The target was a bacterial PaaI family thioesterase: MKKYPFLEELGIEVLYAKDGESELAIDLTKKHTTSWGSMHGGVTMTLLDVCMSRAARSADPEESGAATIEMKVSFFQPGGQIGQRVTAKGRLLHNSGRMFFCEGEIWNGEKLVAKALGTFKLFHSATLSKS

The starting antibody Fv had a heavy chain (HC) and a light chain (LC), each numbered sequentially: VH: QVQLVQSGAEVKKPGASVKVSCKASGYLFEFYYINWMRQAPGQGLEWMGWIVAIGGLTKYADKFQGRVTFTLDTSISTAYMELSRLRSDDTAVYYCARSLFSGGPFDYWGQGTLVTVSS VL: DVVMTQSPLSLPVTLGQPASISCRSSQSLLRGRPDTYLHWYLQKPGQSPQLLIYKASNRFSGVPDRFSGSGSGTDFTLKISRVEAEDVGVYYCMQTLHSPHTFGQGTKLEIK

This is the structural model for those sequences.
Amino acid sequence: MKKYPFLEELGIEVLYAKDGESELAIDLTKKHTTSWGSMHGGVTMTLLDVCMSRAARSADPEESGAATIEMKVSFFQPGGQIGQRVTAKGRLLHNSGRMFFCEGEIWNGEKLVAKALGTFKLFHSATLSKS
Amino acid sequence: QVQLVQSGAEVKKPGASVKVSCKASGYLFEFYYINWMRQAPGQGLEWMGWIVAIGGLTKYADKFQGRVTFTLDTSISTAYMELSRLRSDDTAVYYCARSLFSGGPFDYWGQGTLVTVSS
Amino acid sequence: DVVMTQSPLSLPVTLGQPASISCRSSQSLLRGRPDTYLHWYLQKPGQSPQLLIYKASNRFSGVPDRFSGSGSGTDFTLKISRVEAEDVGVYYCMQTLHSPHTFGQGTKLEIK
Repeated sequence: MKKYPFLEELGIEVLYAKDGESELAIDLTKKHTTSWGSMHGGVTMTLLDVCMSRAARSADPEESGAATIEMKVSFFQPGGQIGQRVTAKGRLLHNSGRMFFCEGEIWNGEKLVAKALGTFKLFHSATLSKS
Repeated sequence: QVQLVQSGAEVKKPGASVKVSCKASGYLFEFYYINWMRQAPGQGLEWMGWIVAIGGLTKYADKFQGRVTFTLDTSISTAYMELSRLRSDDTAVYYCARSLFSGGPFDYWGQGTLVTVSS
Repeated sequence: DVVMTQSPLSLPVTLGQPASISCRSSQSLLRGRPDTYLHWYLQKPGQSPQLLIYKASNRFSGVPDRFSGSGSGTDFTLKISRVEAEDVGVYYCMQTLHSPHTFGQGTKLEIK
């Protein structure tokens, strides 16, 4: 299975993706942080996007990919420092057939870093194979 | 400060409907679920379902499906629960409570709204 | 529906003594790797329920450290190390993994 280069470059681990739920993790390094040493908000948003899309994809055995339609994010706390491990959890809330509604959460230990609500569209093998 | 303030007590006849409001303040209303519960006199708590702003999504406990409708008015940070075709066993205190996640705890609760259904 | 069974249903306790409340779920409250979807509430006389413990073992903000929660899967316990007069009320466990979300029957704690 071919991995997505962007996720590999960031070092994002997929720990769990099944039955409309997902969990990811990342070990923070210098490349994930701002100039003052805390996790960059863009990394937080990437984790939320991926965990929600992976949750949606995990509920559809015929899917071949997902597109983000909309994501609303609230940041509660700094994400963490170099050497810390951050986890992301995604959950499918509703499947309307073509649109998948998800929630995502970012944690550093017991600290809630961020929350997202998002909408995704899934693609299927037949559609992509007609390229 | 997080607050959930519910509408006042109601007395209804069997077959009528009731609509309870839950006005929220002190937080980002659109990011949280509003859960609805009820508690019959002298009884325990029963979850009725939740609503969240994204996509107008609702989840109803099967027992109430077809009789209950949840709505939101985000412009005034208010959630509503409407229960129709009332029966005497719908007499209860109705609560709203928020949760940040669909599986999360209910951290703040409204004060409760007594709905009495009698002939 | 997932049945949450609390024991005891009535718990008279001497002031200053420990108390323990059991909650058993008819189905596991674990899903995949992560969290336990079990929470504890206290409903004091004439009040709305208030959150005490979330995710089995985490104290909510402002809850005294004499309250603790433990367990996973199907068996959960709430402990009060030294009961105070303000602890009187009905304690509920609640699961939020399965739909519908369900509460235990309640445990009424009273001072003898």

Binding was never measured; all structures and outcomes described here are computed predictions.

The first variant combined HC L57F/LC R31A. In CDR-H2, HC L57 lay against target L93, H94 and F101, while LC R31, in CDR-L1, formed a salt bridge with target E21. Once both swaps were introduced, the predicted interaction weakened, and the starting design remained the running best. The antibody could not be placed reliably on the target, so no contacts explained the loss, and neither swap alone could be blamed.

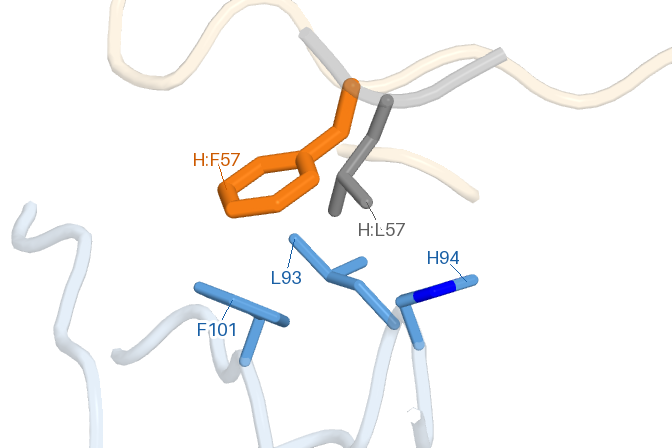
HC L57F is shown with the old side chain in gray, the new one in orange, and target L93, H94 and F101 in blue. Only one of the repeated predictions is pictured each time, with dashes for its possible hydrogen bonds; the description keeps to bonds found in a majority of the models.

HC F101G removed a CDR-H3 ring that touched target E103, E105, W107, L112 and K115. This variant showed greatly reduced predicted binding and was dropped. Its position on the target was uncertain, but glycine probably left a broad surface uncovered and made the loop more flexible.

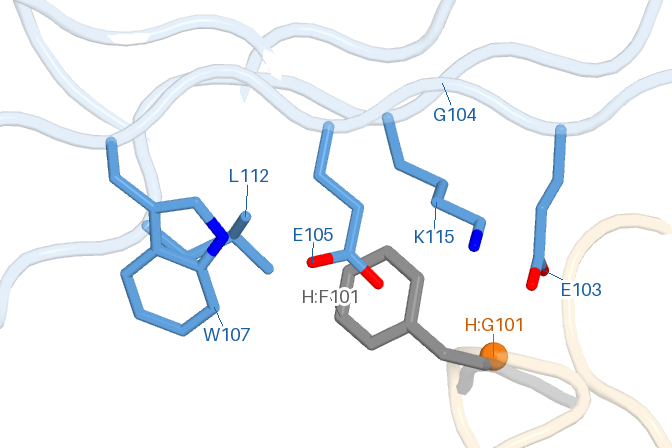
HC F101G is shown with target E103, E105, W107, L112 and K115.

HC F31Y added a hydroxyl to a CDR-H1 residue that contacted target K72, V73 and S74 and made a backbone hydrogen bond to target K115. In this mutant, predicted binding was roughly preserved, and the swap was not kept. Tyrosine retained these contacts except that with target V73, although some packing elsewhere disappeared. The hydroxyl appeared to offer nothing useful.

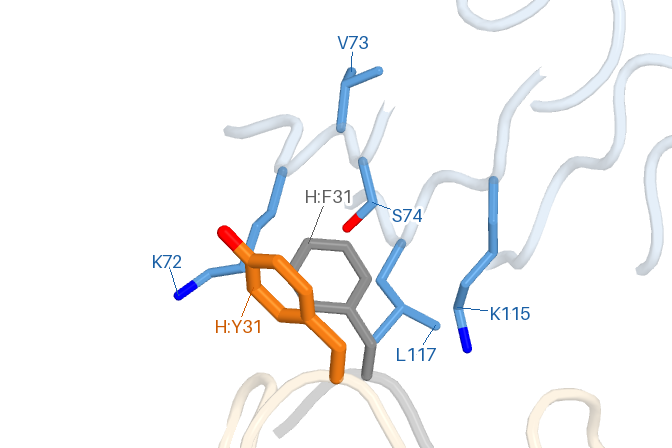
HC F31Y is shown beside target K72, V73, S74 and K115.

LC R31Y replaced the arginine paired with target E21. Upon this swap, the complex was predicted to form about as readily, and the running best stood. Tyrosine rested against target E21 and R91, suggesting that the salt bridge from this position was dispensable.

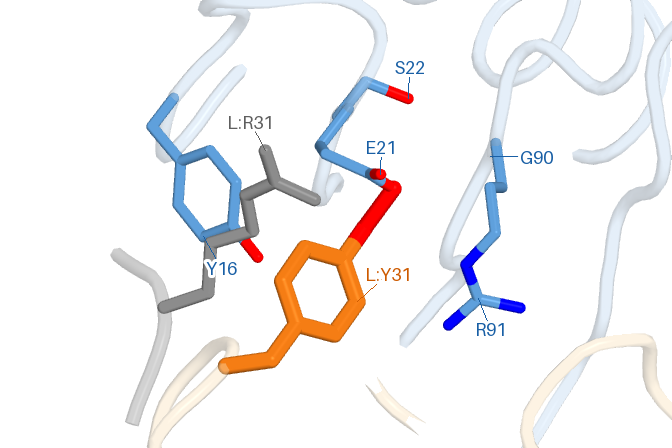
LC R31Y is shown near target Y16, E21 and R91.

HC L28D put an acid in place of a CDR-H1 leucine that only grazed target S74. Once it was introduced, the modelled interaction strengthened greatly, and this variant became the running best. HC D28 formed a salt bridge with target K72, while HC E30 lost its own bridge to that lysine. Position 28 was probably the better place from which to meet the positive charge, and little leucine packing had to be sacrificed.

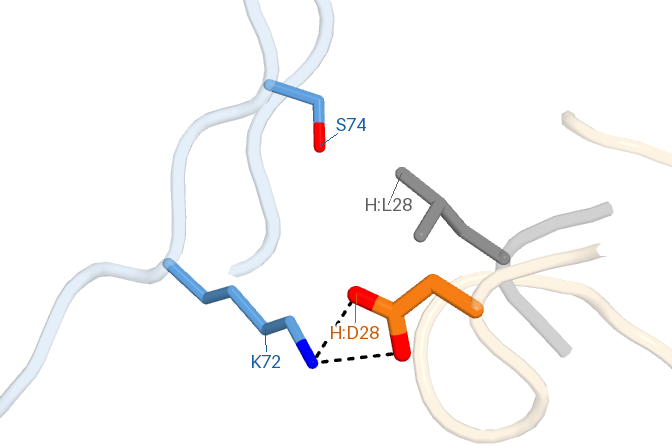
HC L28D is shown with target K72 and S74.

HC F101Y/LC K55R altered both the CDR-H3 ring lying across the patch around target W107 and a CDR-L2 lysine that just brushed the same tryptophan. The variant showed essentially unchanged predicted binding and was set aside. HC Y101 still met target E105 and W107 but lost target E103, L112 and K115. LC R55 leaned on target W107 and formed a salt bridge with target E110, to which LC N58 also hydrogen-bonded. Gains on one chain may have offset losses on the other.

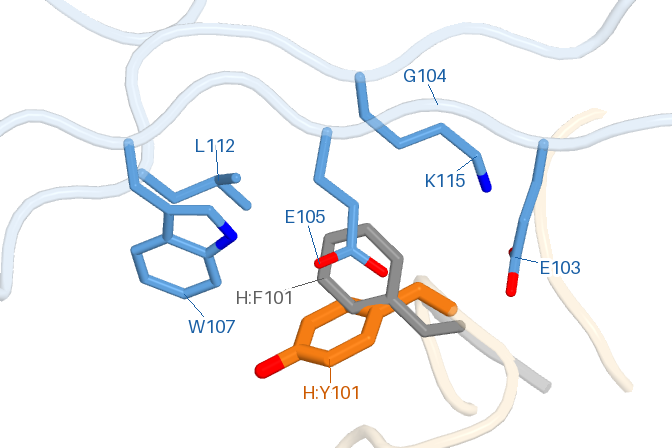
HC F101Y is shown among target E103, E105, W107, L112 and K115.

HC D28I exchanged the aspartate paired with target K72 for a branched hydrocarbon. The mutant's predicted binding was diminished, so aspartate stayed. Isoleucine found no lasting contact with the target, supporting the inference that this position contributed through charge rather than hydrophobic bulk.

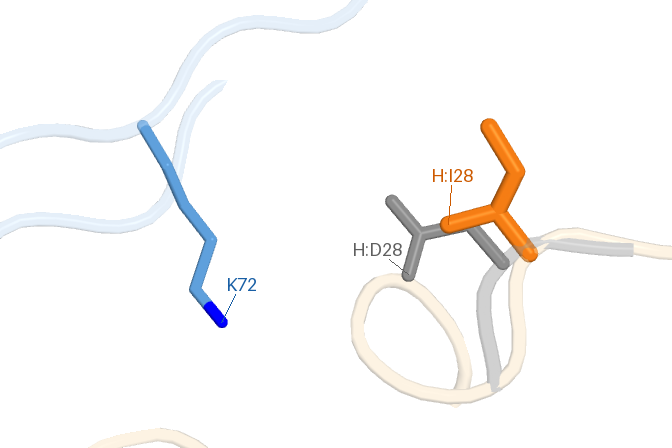
HC D28I is shown beside target K72.

HC L57S placed a small polar residue where leucine covered target L93, H94 and F101. Upon this swap, the complex was predicted to form less readily, and leucine was retained. Serine scarcely reached target H94 and F101, and the hydrogen bond from LC Y37 to target R91 also disappeared. Serine was probably too short and polar for this largely hydrophobic patch.

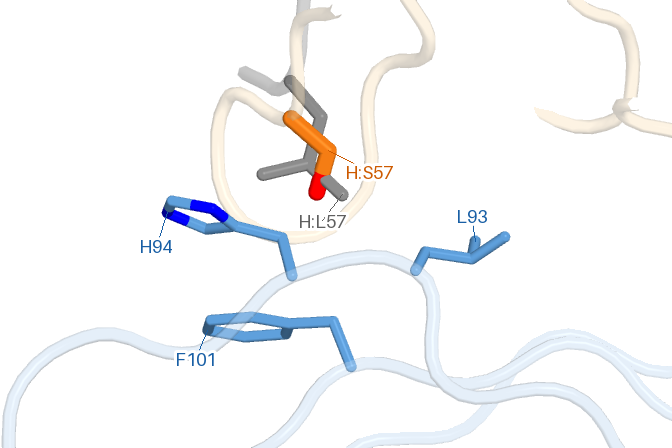
HC L57S is shown with target L93, H94 and F101.

HC G103R added a long side chain at a CDR-H3 position that had no consistent target contact. Once arginine was introduced, the predicted interaction strengthened, and the swap joined HC L28D in the running best. HC R103 formed a salt bridge with target E21 and lay against target R91. Reaching this surface apparently outweighed any repulsion between the two arginines, perhaps eased by the nearby glutamate.

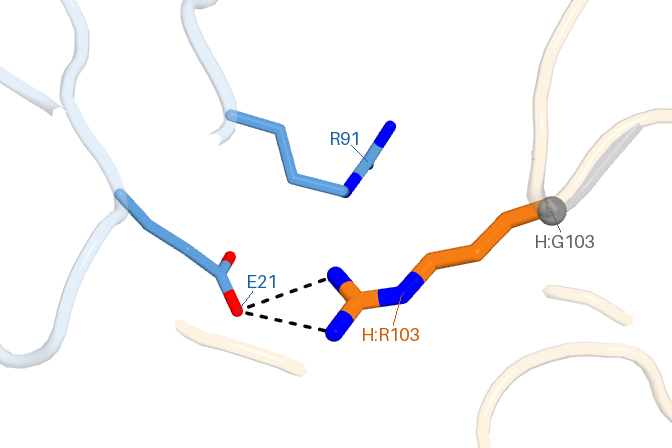
HC G103R is shown with target E21 and R91.

HC F31I/LC R31K changed both chains. In the running best, HC F31 touched target K72, V73, S74, K115, A116 and L117, and LC R31 paired with target E21. The variant showed improved predicted binding, and both swaps were carried forward. HC I31 gave up target V73 and S74 but kept the rest, including the backbone hydrogen bond to target K115, while LC K31 hardly reached target E21. Elsewhere, HC E30 settled against target K72, and HC F101 lost contact with target E103. These contacts did not readily explain the gain, and neither swap was tested alone.

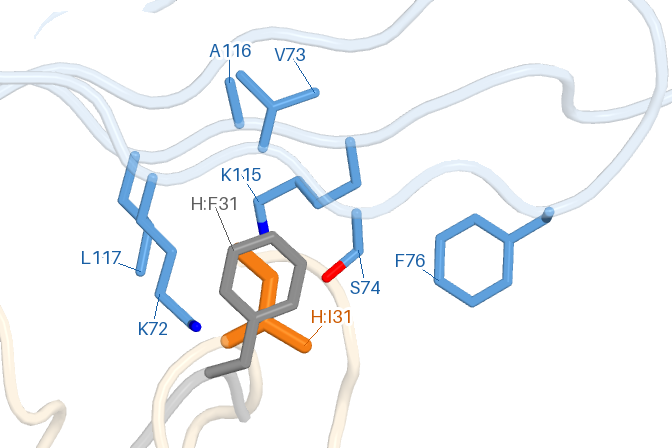
HC F31I is shown among target K72, V73, S74, K115, A116 and L117.

HC V52N made a polar residue of a CDR-H2 valine that only skimmed target L117. In this mutant, predicted binding was sharply diminished, and valine stayed. Asparagine made only glancing contact with target L93 and L117. Despite some new contacts elsewhere, HC I31 lost target A116 and L117, and HC Y33 lost target L93. Valine may therefore have mattered by holding neighbouring side chains in place.

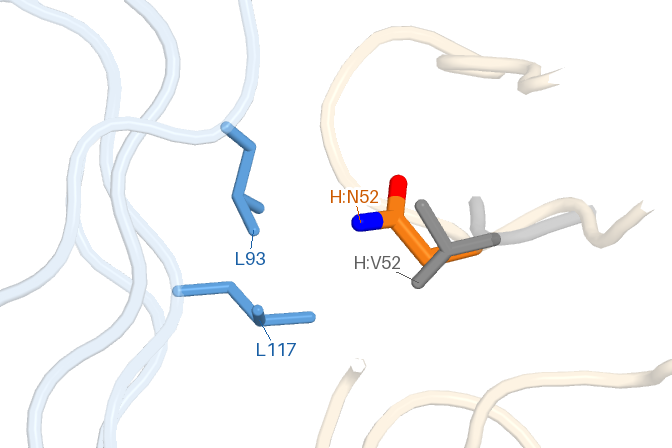
HC V52N is shown near target L93 and L117.

HC L57W put a large indole where leucine met target L93, H94 and F101. Upon this swap, the complex was expected to form less readily, leaving the running best unchanged. Tryptophan kept target H94 and F101 but lost target L93, and amid other rearrangements HC I31 lost packing against target K115 and A116. Together with the serine result, this suggested a patch suited to a medium-sized hydrophobic side chain.

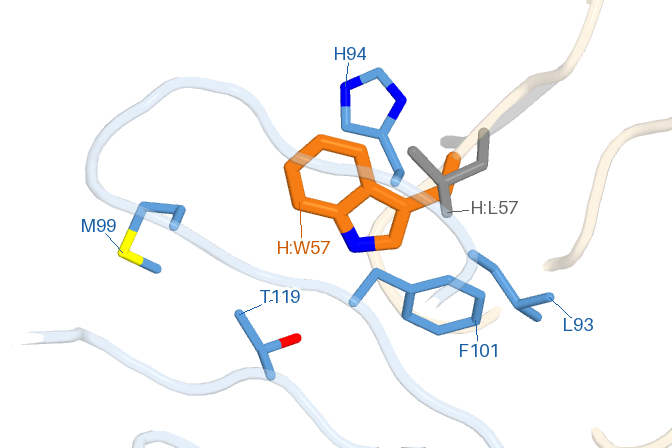
HC L57W is shown with target L93, H94, M99, F101 and T119.

HC D28I/LC D35G removed two acids, the first paired with target K72 and the second, in CDR-L1, with target K89. Once the swaps were introduced, the computed interaction weakened, and neither was kept. Neither new residue held a contact with the target, and HC I31 lost much of its packing. The missing salt bridges were the likely cause, but because HC D28I had already been harmful alone, the share of LC D35G remained unclear.

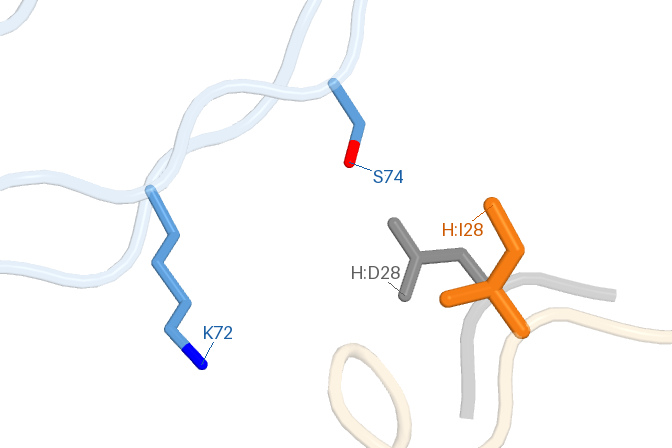
HC D28I is shown near target K72 and S74.

HC R103Y replaced the arginine that bridged to target E21 and lay along target R91. The variant showed about the same predicted binding, and arginine was retained. Tyrosine also rested on target R91 and hydrogen-bonded to target E105, while LC K31 took up a salt bridge with target E21 and HC I31 lost its backbone bond to target K115. Either large side chain seemed able to serve by touching target R91 and finding a polar partner.

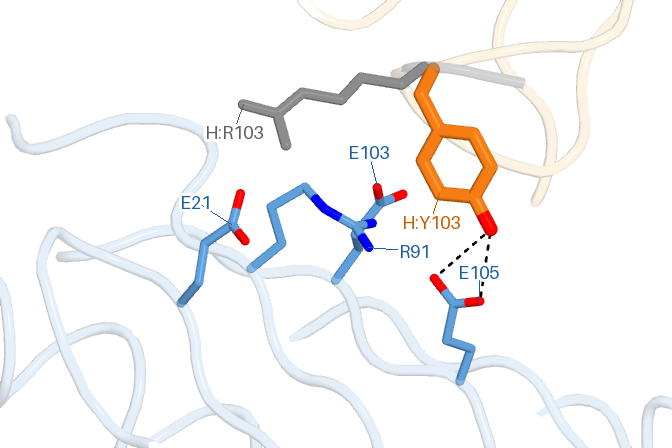
HC R103Y is shown among target E21, R91, E103 and E105.

HC L100Y enlarged a CDR-H3 leucine that nestled against target F76 and K115 and made a backbone hydrogen bond to the latter. Upon this swap, the complex was predicted to form far less readily, and leucine stayed. The hydrogen bond survived, but the packing against both residues vanished, probably because the longer, rigid ring could not fit where leucine had.

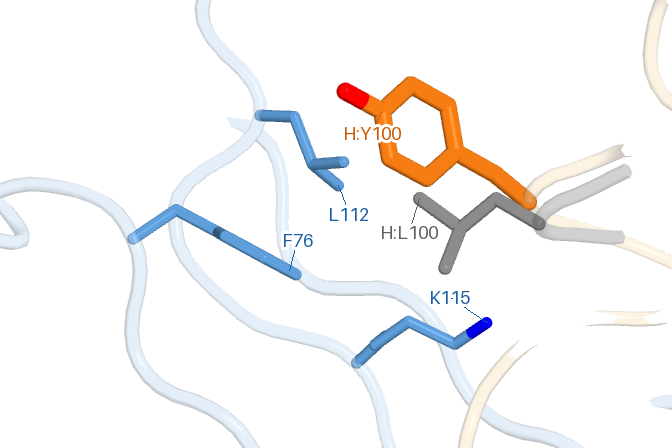
HC L100Y is shown beside target F76, L112 and K115.

The best design overall carried HC L28D/F31I/G103R and LC R31K, and was predicted to bind far better than the start, with a confidently modelled interface: VH: QVQLVQSGAEVKKPGASVKVSCKASGYDFEIYYINWMRQAPGQGLEWMGWIVAIGGLTKYADKFQGRVTFTLDTSISTAYMELSRLRSDDTAVYYCARSLFSRGPFDYWGQGTLVTVSS VL: DVVMTQSPLSLPVTLGQPASISCRSSQSLLKGRPDTYLHWYLQKPGQSPQLLIYKASNRFSGVPDRFSGSGSGTDFTLKISRVEAEDVGVYYCMQTLHSPHTFGQGTKLEIK

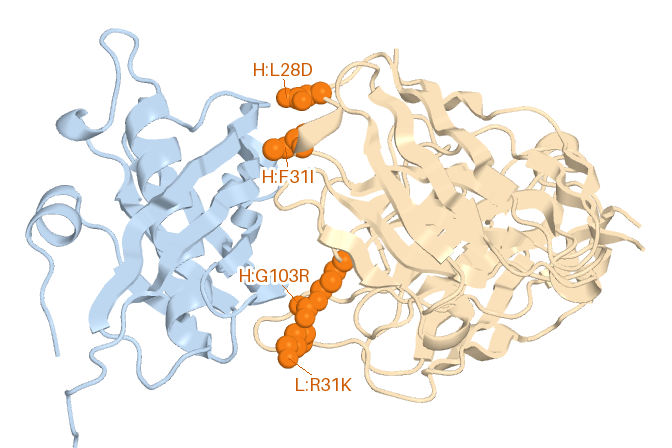
The whole final complex is shown with the target in pale blue, the binder in pale orange, and side chains that differ from the start as orange spheres.

Against this target, the predictions favored heavy-chain packing across a face of strands: an aromatic ring at HC 101 against target W107, leucine at HC 100 against target F76 and K115, and leucine at HC 57 on target L93, H94 and F101. Valine at HC 52 appeared to support that packing, and isoleucine at HC 31 was favored in company with lysine at LC 31. Around these positions, the predictions preferred an acid at HC 28 for target K72 and arginine or tyrosine at HC 103 beside target R91. The best design also retained the salt bridge from LC D35 to target K89 and hydrogen bonds from HC Y33 and HC S102 to target E103. The predictions argued against removing the HC 101 ring, putting a hydrophobic residue at HC 28, placing small polar residues at HC 52 or HC 57, or crowding HC 57 or HC 100 with a bulky aromatic side chain.